# Nanobody substitutions against a Priestia copper-binding protein

A methionine at the very start of the chain marks an otherwise largely helical site on the target, a four-helix bundle copper-binding protein from Priestia. The binder is a 118-residue nanobody, numbered sequentially along its chain. Every structure and binding outcome here is a computed prediction, not a measurement.

Target sequence: MTKQECLKALRQCLAACNTCYTECLKEKDINHMRECIKTDRQCAMIVSLTMKTIELEGSFVKETCELCAMVCDQCAKECEKHDPPHCKECAQACKVCAAACRELVA

Starting nanobody: QVQLQESGGGLVQAGGSLRLSCAASAAGLEIGRMGWYRQAPGKERAAAAAAYINGITYAADSVKGRFTISRDNAKNTVYLQMNSLKPEDTAVYYCAASLLVYPPRKYWGQGTQVTVSS

Here is the predicted structure of the unmutated complex.
Amino acid sequence: MTKQECLKALRQCLAACNTCYTECLKEKDINHMRECIKTDRQCAMIVSLTMKTIELEGSFVKETCELCAMVCDQCAKECEKHDPPHCKECAQACKVCAAACRELVA
Amino acid sequence: QVQLQESGGGLVQAGGSLRLSCAASAAGLEIGRMGWYRQAPGKERAAAAAAYINGITYAADSVKGRFTISRDNAKNTVYLQMNSLKPEDTAVYYCAASLLVYPPRKYWGQGTQVTVSS
């Protein structure tokens, strides 16, 4: 796994989480989507931090990638519970991102 | 378990094209990343191109614009179209597949020789 390859996975995951967040807010029954909305937001924040840490070649790349993988797994598990396409797409992007982050720092 | 079947290597003159293919047998398993690594004589094996289940693609800078990777998720098959081949592209090309599982598992093909003559 190269740095550039992992960054592509992170960018797609960020976009998917932000899209899922935004589309979930449009649902008629937001109460059903509350946990999904929260995990999308948390995941987007950690994915963004991880991208920046990798790009800067900063300290704690390994720890940041490990945290990102855990948060992406959590987000994928929550999004899989829901039927809308944006939730399914987000779950898949988060699974890909978690695998990429783990392989980068393995 | 995942088994990979590669095809399409061979000898070609500089400027020519080859198309590699790799089919994965992965009953019930999600393959998150499929792609091609290459190993030139005396060099480390390095990623050339990869395709992800969600449509992301990657190509190393040395092959960008010349190699195009595509993936058929229904067939668990990845294709590498190699155009404008150079002698520097001479290597053994290995198909690789990574599962969407933790801990991550990577599987390798046997490799196919690509030789580009001047």

Each round modifies the incumbent, the best design so far. The starting nanobody has no reliably modelled position on the target.

## 1. Asn54→Thr

Should the binder carry Asn54→Thr, its predicted affinity will rise. A defined complex emerges, in which Thr54 of CDR2 hydrogen-bonds to target Gln12, including through the backbone, and rests against target Gln12, Gln92 and Val96. Threonine's hydroxyl and methyl groups plausibly suit this partly polar, partly hydrophobic patch. The variant becomes the incumbent.

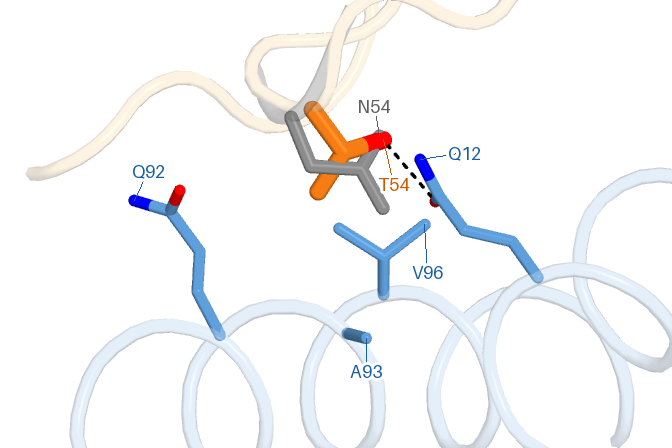
Asn54→Thr is shown with the old side chain gray, the new one orange, and target Gln12, Gln92, Ala93 and Val96 blue. These views use one predicted model apiece and draw its polar contacts as dashes; the text follows the consensus of the predictions, so the two can differ.

## 2. Thr54→Gln

Against the target, the Thr54→Gln variant is predicted to perform far worse than the incumbent. Glutamine can also hydrogen-bond, but it may be too long for threonine's place between target Gln12 and Val96. The complex becomes uncertain, and Thr54 stays.

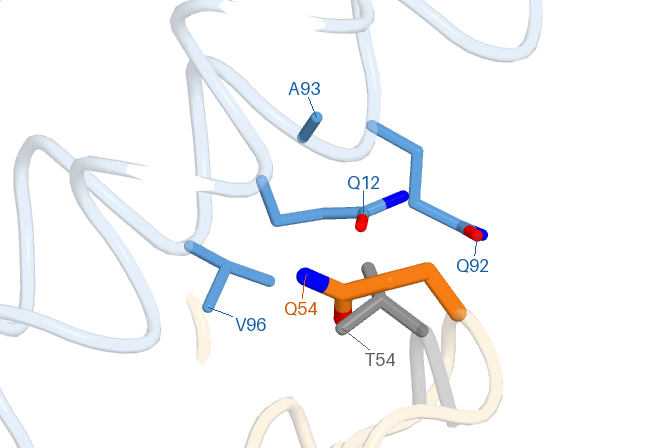
Thr54→Gln appears beside target Gln12, Gln92 and Val96.

## 3. Tyr58→His

The predicted outcome of Tyr58→His is a large loss of binding. Tyr58 in CDR2 lies against target Glu5, and the smaller, more polar histidine ring may cover that surface poorly. The variant has no dependable placement and is dropped.

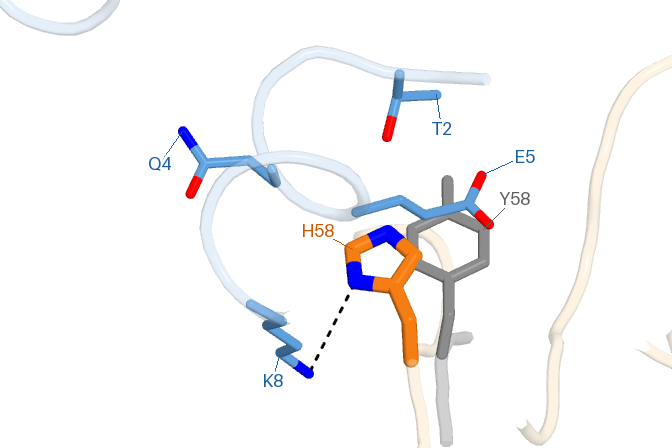
Tyr58→His is drawn with target Thr2, Gln4, Glu5 and Lys8.

## 4. Thr54→Ser

In summary, Thr54→Ser is a major predicted setback. Serine retains a hydroxyl that could bond to target Gln12, yet no clear binding mode remains. This suggests that threonine's methyl group matters, through packing near target Val96 or by orienting the hydroxyl. Thr54 is retained.

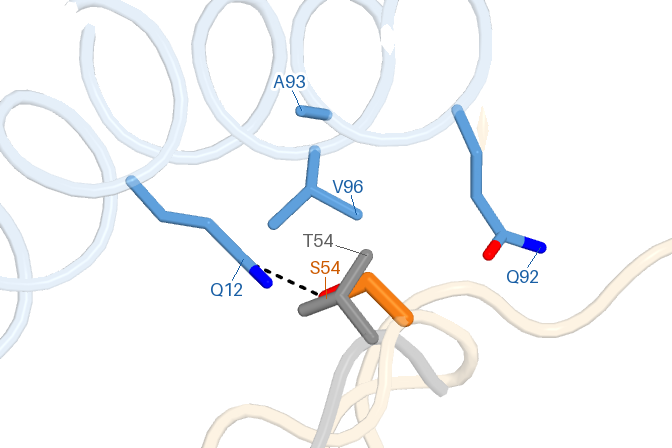
Thr54→Ser is shown near target Gln12, Gln92 and Val96.

## 5. Arg33→Ala + Tyr102→Trp

If Arg33→Ala + Tyr102→Trp goes ahead, the incumbent is expected to remain much the better binder. Arg33 in CDR1 forms a salt bridge with target Glu5, while Tyr102 in CDR3 leans on target Arg102. Alanine removes the charge and tryptophan enlarges the ring. Either could explain why the variant has no settled position, and neither is kept.

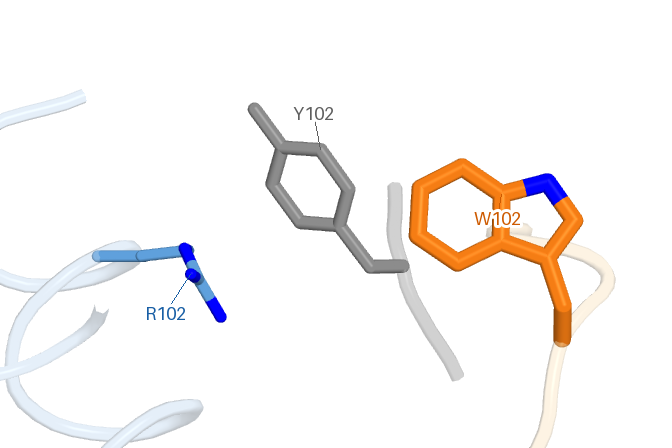
Tyr102→Trp is overlaid on the earlier design's pose beside target Arg102.

## 6. Leu100→Trp

Should the binder carry Leu100→Trp, its computed affinity will fall sharply. Leu100 in CDR3 sits against target Lys95 and Val96, whose aliphatic portions suit leucine. The bulky indole probably overfills this space, and no credible complex results. Leu100 stays.

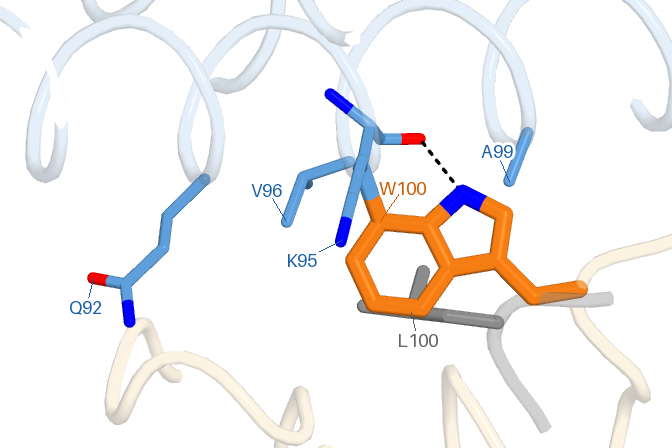
Leu100→Trp appears with target Gln92, Lys95, Val96 and Ala99.

## 7. Tyr58→Asp

The Tyr58→Asp variant performs far worse than the incumbent in the predictions. A short carboxylate replaces the ring resting on target Glu5, likely sacrificing packing and adding charge repulsion. Its binding geometry is unresolved, and it is discarded.

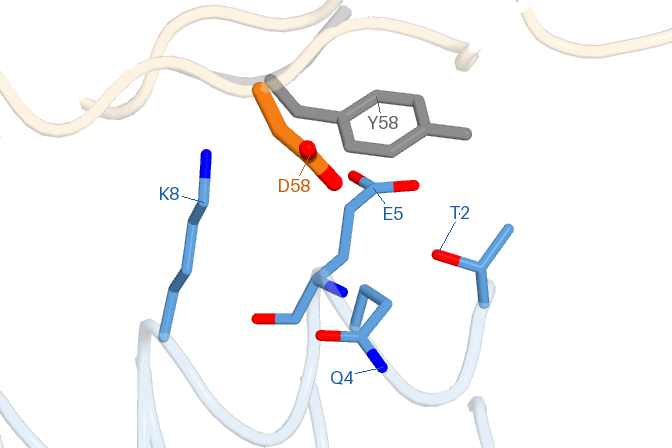
Tyr58→Asp is superimposed on the earlier design's pose with target Thr2, Gln4, Glu5 and Lys8.

## 8. Ile56→Gln + Tyr102→Asp

The outcome of Ile56→Gln + Tyr102→Asp is a steep loss of predicted binding. Ile56 in CDR2 covers target Lys8, Ala9 and Gln12, and binder Tyr102 meets target Arg102. Both replacements give up nonpolar surface, and although aspartate could pair with arginine, no convincing interface appears. Their effects cannot be separated, and both are dropped.

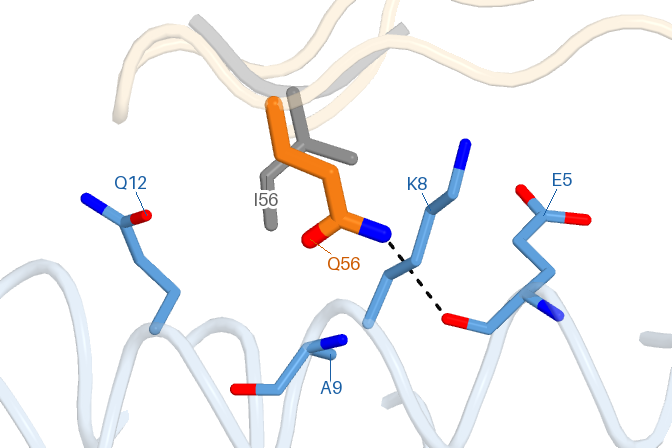
Ile56→Gln is drawn beside target Glu5, Lys8, Ala9 and Gln12.

## 9. Tyr52→Phe

Tyr52→Phe amounts to a large predicted improvement. Tyr52 in CDR2 hydrogen-bonds to target Glu5 and touches Val96. Phenylalanine gives up that bond and packs against target Met1, Glu5 and Val96. Elsewhere, binder Tyr37 gains a hydrogen bond to the backbone of target Met1, and binder Tyr58 reaches target Thr2 and Gln4. Removing the hydroxyl may let the surfaces fit more closely, outweighing the lost bond. Phe52 is carried forward.

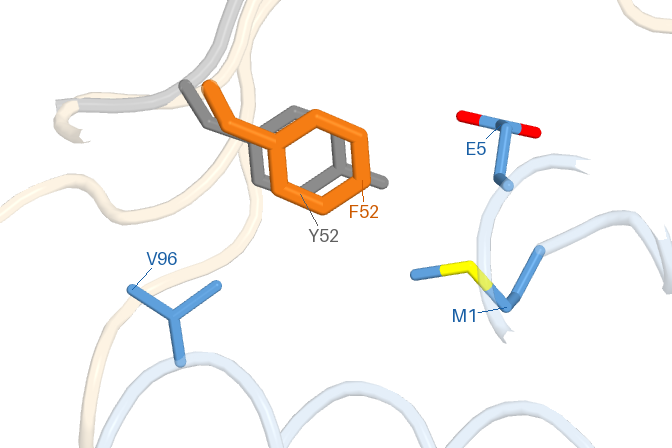
Tyr52→Phe is shown with target Met1, Glu5 and Val96.

## 10. Phe52→Leu

If Phe52→Leu goes ahead, the incumbent will be by far the better predicted binder. Leucine is hydrophobic too, but the complex loses definition, suggesting that spanning target Met1, Glu5 and Val96 takes a broad, flat ring. Phe52 remains.

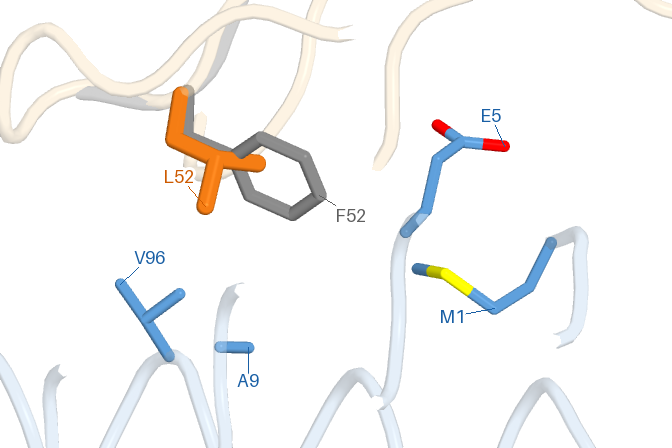
Phe52→Leu is overlaid on the earlier design's pose among target Met1, Glu5, Ala9 and Val96.

## 11. Ile56→Val

Should the binder carry Ile56→Val, its modelled affinity will fall. One carbon shorter, valine still touches target Lys8 and Gln12 but misses Ala9. Binder Phe52 picks up that alanine, while binder Tyr58 trades target Thr2 for Lys8. These adjustments apparently fall short of compensating, so the incumbent stands.

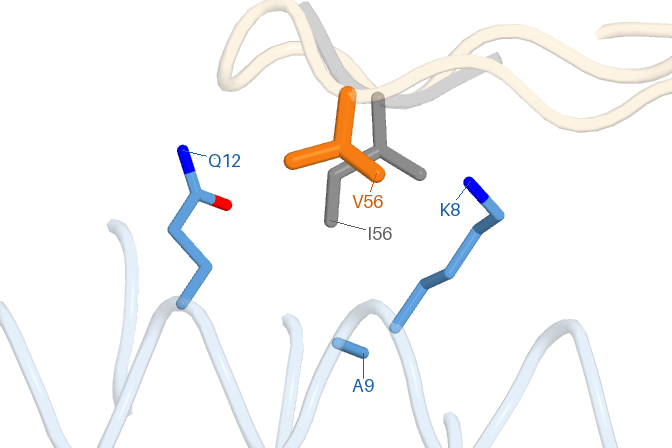
Ile56→Val appears next to target Lys8, Ala9 and Gln12.

## 12. Arg33→Gly

Against the target, the Arg33→Gly variant is expected to perform far worse than the incumbent. Glycine can supply neither the salt bridge to target Glu5 nor the packing on target Met1, and it may loosen CDR1. No reliable complex is found, which supports an anchoring role for the arginine. Arg33 is kept.

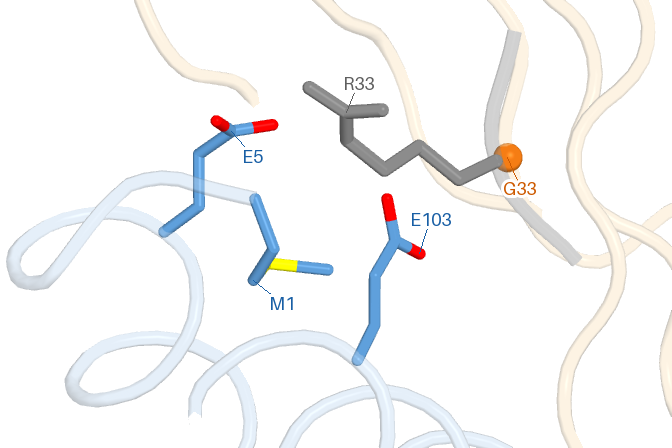
Arg33→Gly is placed on the earlier design's pose with target Met1, Glu5 and Glu103.

## 13. Thr57→Pro + Ser98→Thr

The computed outcome of Thr57→Pro + Ser98→Thr is a large loss of binding. Thr57 in CDR2 makes a backbone hydrogen bond to target Lys8, and Ser98 in CDR3 hydrogen-bonds to target Glu103. Proline constrains the backbone and lacks an amide hydrogen, while threonine's added methyl could crowd the glutamate. Either might account for the uncertain placement, and the pair is rejected.

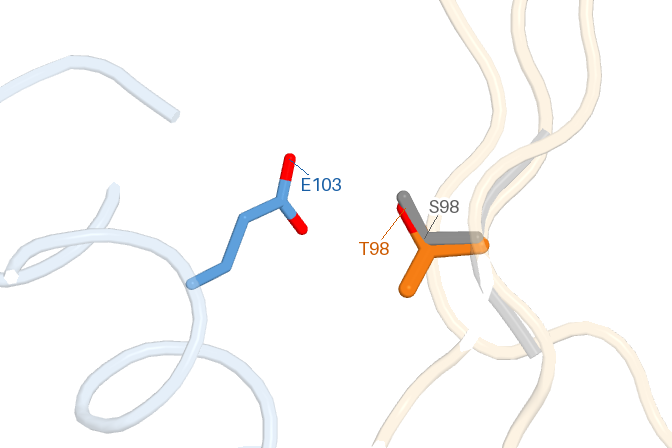
Ser98→Thr is superimposed on the earlier design's pose beside target Glu103.

## 14. Ala50→Ser + Ile56→Val

In summary, Ala50→Ser + Ile56→Val is a predicted improvement. Ala50 in CDR2 only grazes target Glu5, whereas serine hydrogen-bonds to it, and binder Arg33 now packs against that glutamate too. The contact shifts of round 11 recur, and binder Tyr37 loses its bond to target Met1. Because Val56 alone is unfavorable on the same background, the gain most likely comes from Ser50. Both substitutions enter the incumbent.

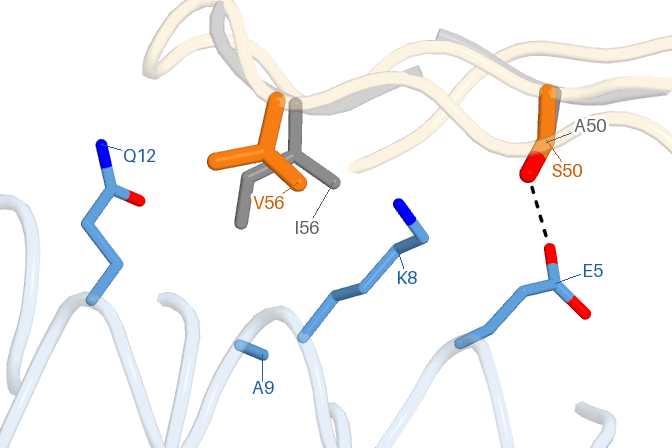
Ala50→Ser + Ile56→Val is shown with target Glu5, Lys8, Ala9 and Gln12.

## 15. Ser50→His + Val56→Ile

If Ser50→His + Val56→Ile goes ahead, the incumbent is predicted to remain the far stronger binder. The variant has no well-defined interface. Isoleucine fits beside target Lys8 and Gln12 in earlier designs, so suspicion falls on histidine, which may be too large to replace serine at target Glu5. It is not tested alone, however. Neither substitution is adopted.

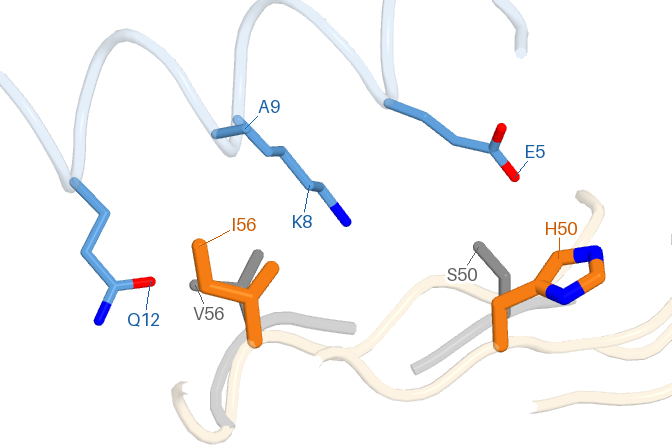
Ser50→His + Val56→Ile is drawn with target Glu5, Lys8, Ala9 and Gln12.

## 16. Ser98→Tyr + Tyr102→Asp

Should the binder carry Ser98→Tyr + Tyr102→Asp, its predicted affinity will drop steeply. A large ring replaces the small hydrogen-bond partner of target Glu103, and the ring against target Arg102 disappears. Crowding, lost packing or both could leave the complex unresolved. The incumbent is unchanged.

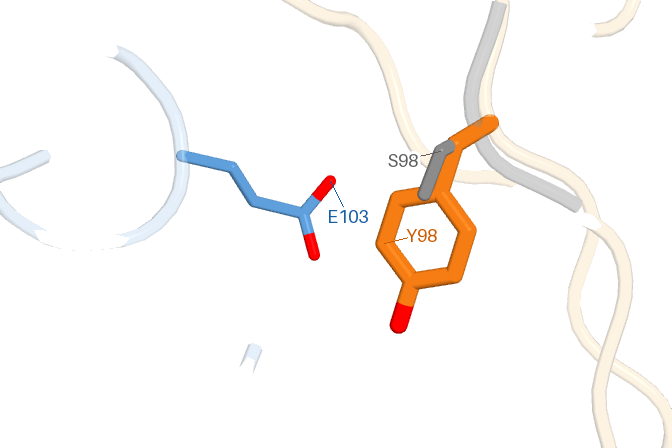
Ser98→Tyr appears beside target Glu103.

## The resulting design and what the target favors

The best design comes from round 14 and carries Ala50→Ser + Tyr52→Phe + Asn54→Thr + Ile56→Val. Its interface is modelled with confidence, and it is predicted to bind far better than the start.

Final nanobody: QVQLQESGGGLVQAGGSLRLSCAASAAGLEIGRMGWYRQAPGKERAAAASAFITGVTYAADSVKGRFTISRDNAKNTVYLQMNSLKPEDTAVYYCAASLLVYPPRKYWGQGTQVTVSS

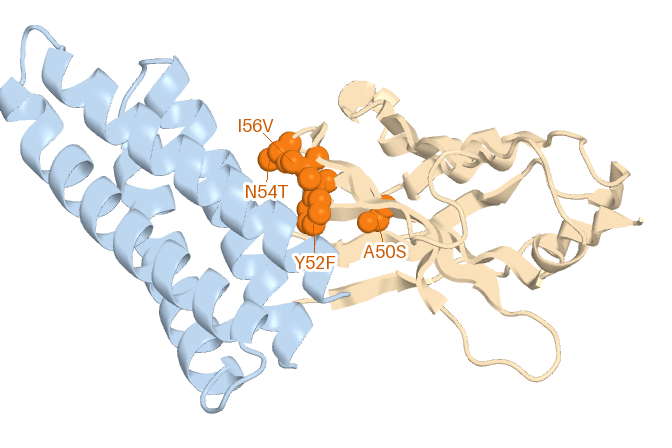
The final complex shows the target in pale blue, the binder in pale orange and the side chains that differ from the start as orange spheres.

The predictions favor a binder that surrounds target Glu5 with a positive charge at position 33, a small hydrogen-bond donor at 50, phenylalanine at 52 and tyrosine at 58. Near target Gln12 they favor threonine at 54 and an aliphatic residue at 56, with the backbone at 57 bonding to target Lys8. Target Glu103 takes salt bridges from binder Arg33 and Lys106 and a hydrogen bond from Ser98. Binder Leu100 covers target Lys95 and Val96, while binder Tyr102 and Pro104 lie against target Arg102. Of these CDR3 positions, only 100 is tested alone.

The predictions disfavor removing Arg33, enlarging Leu100 to tryptophan, or putting histidine or aspartate at 58. Even close relatives, such as serine for Thr54 or leucine for Phe52, fare much worse, so this site appears to need side chains matched in shape as well as chemistry.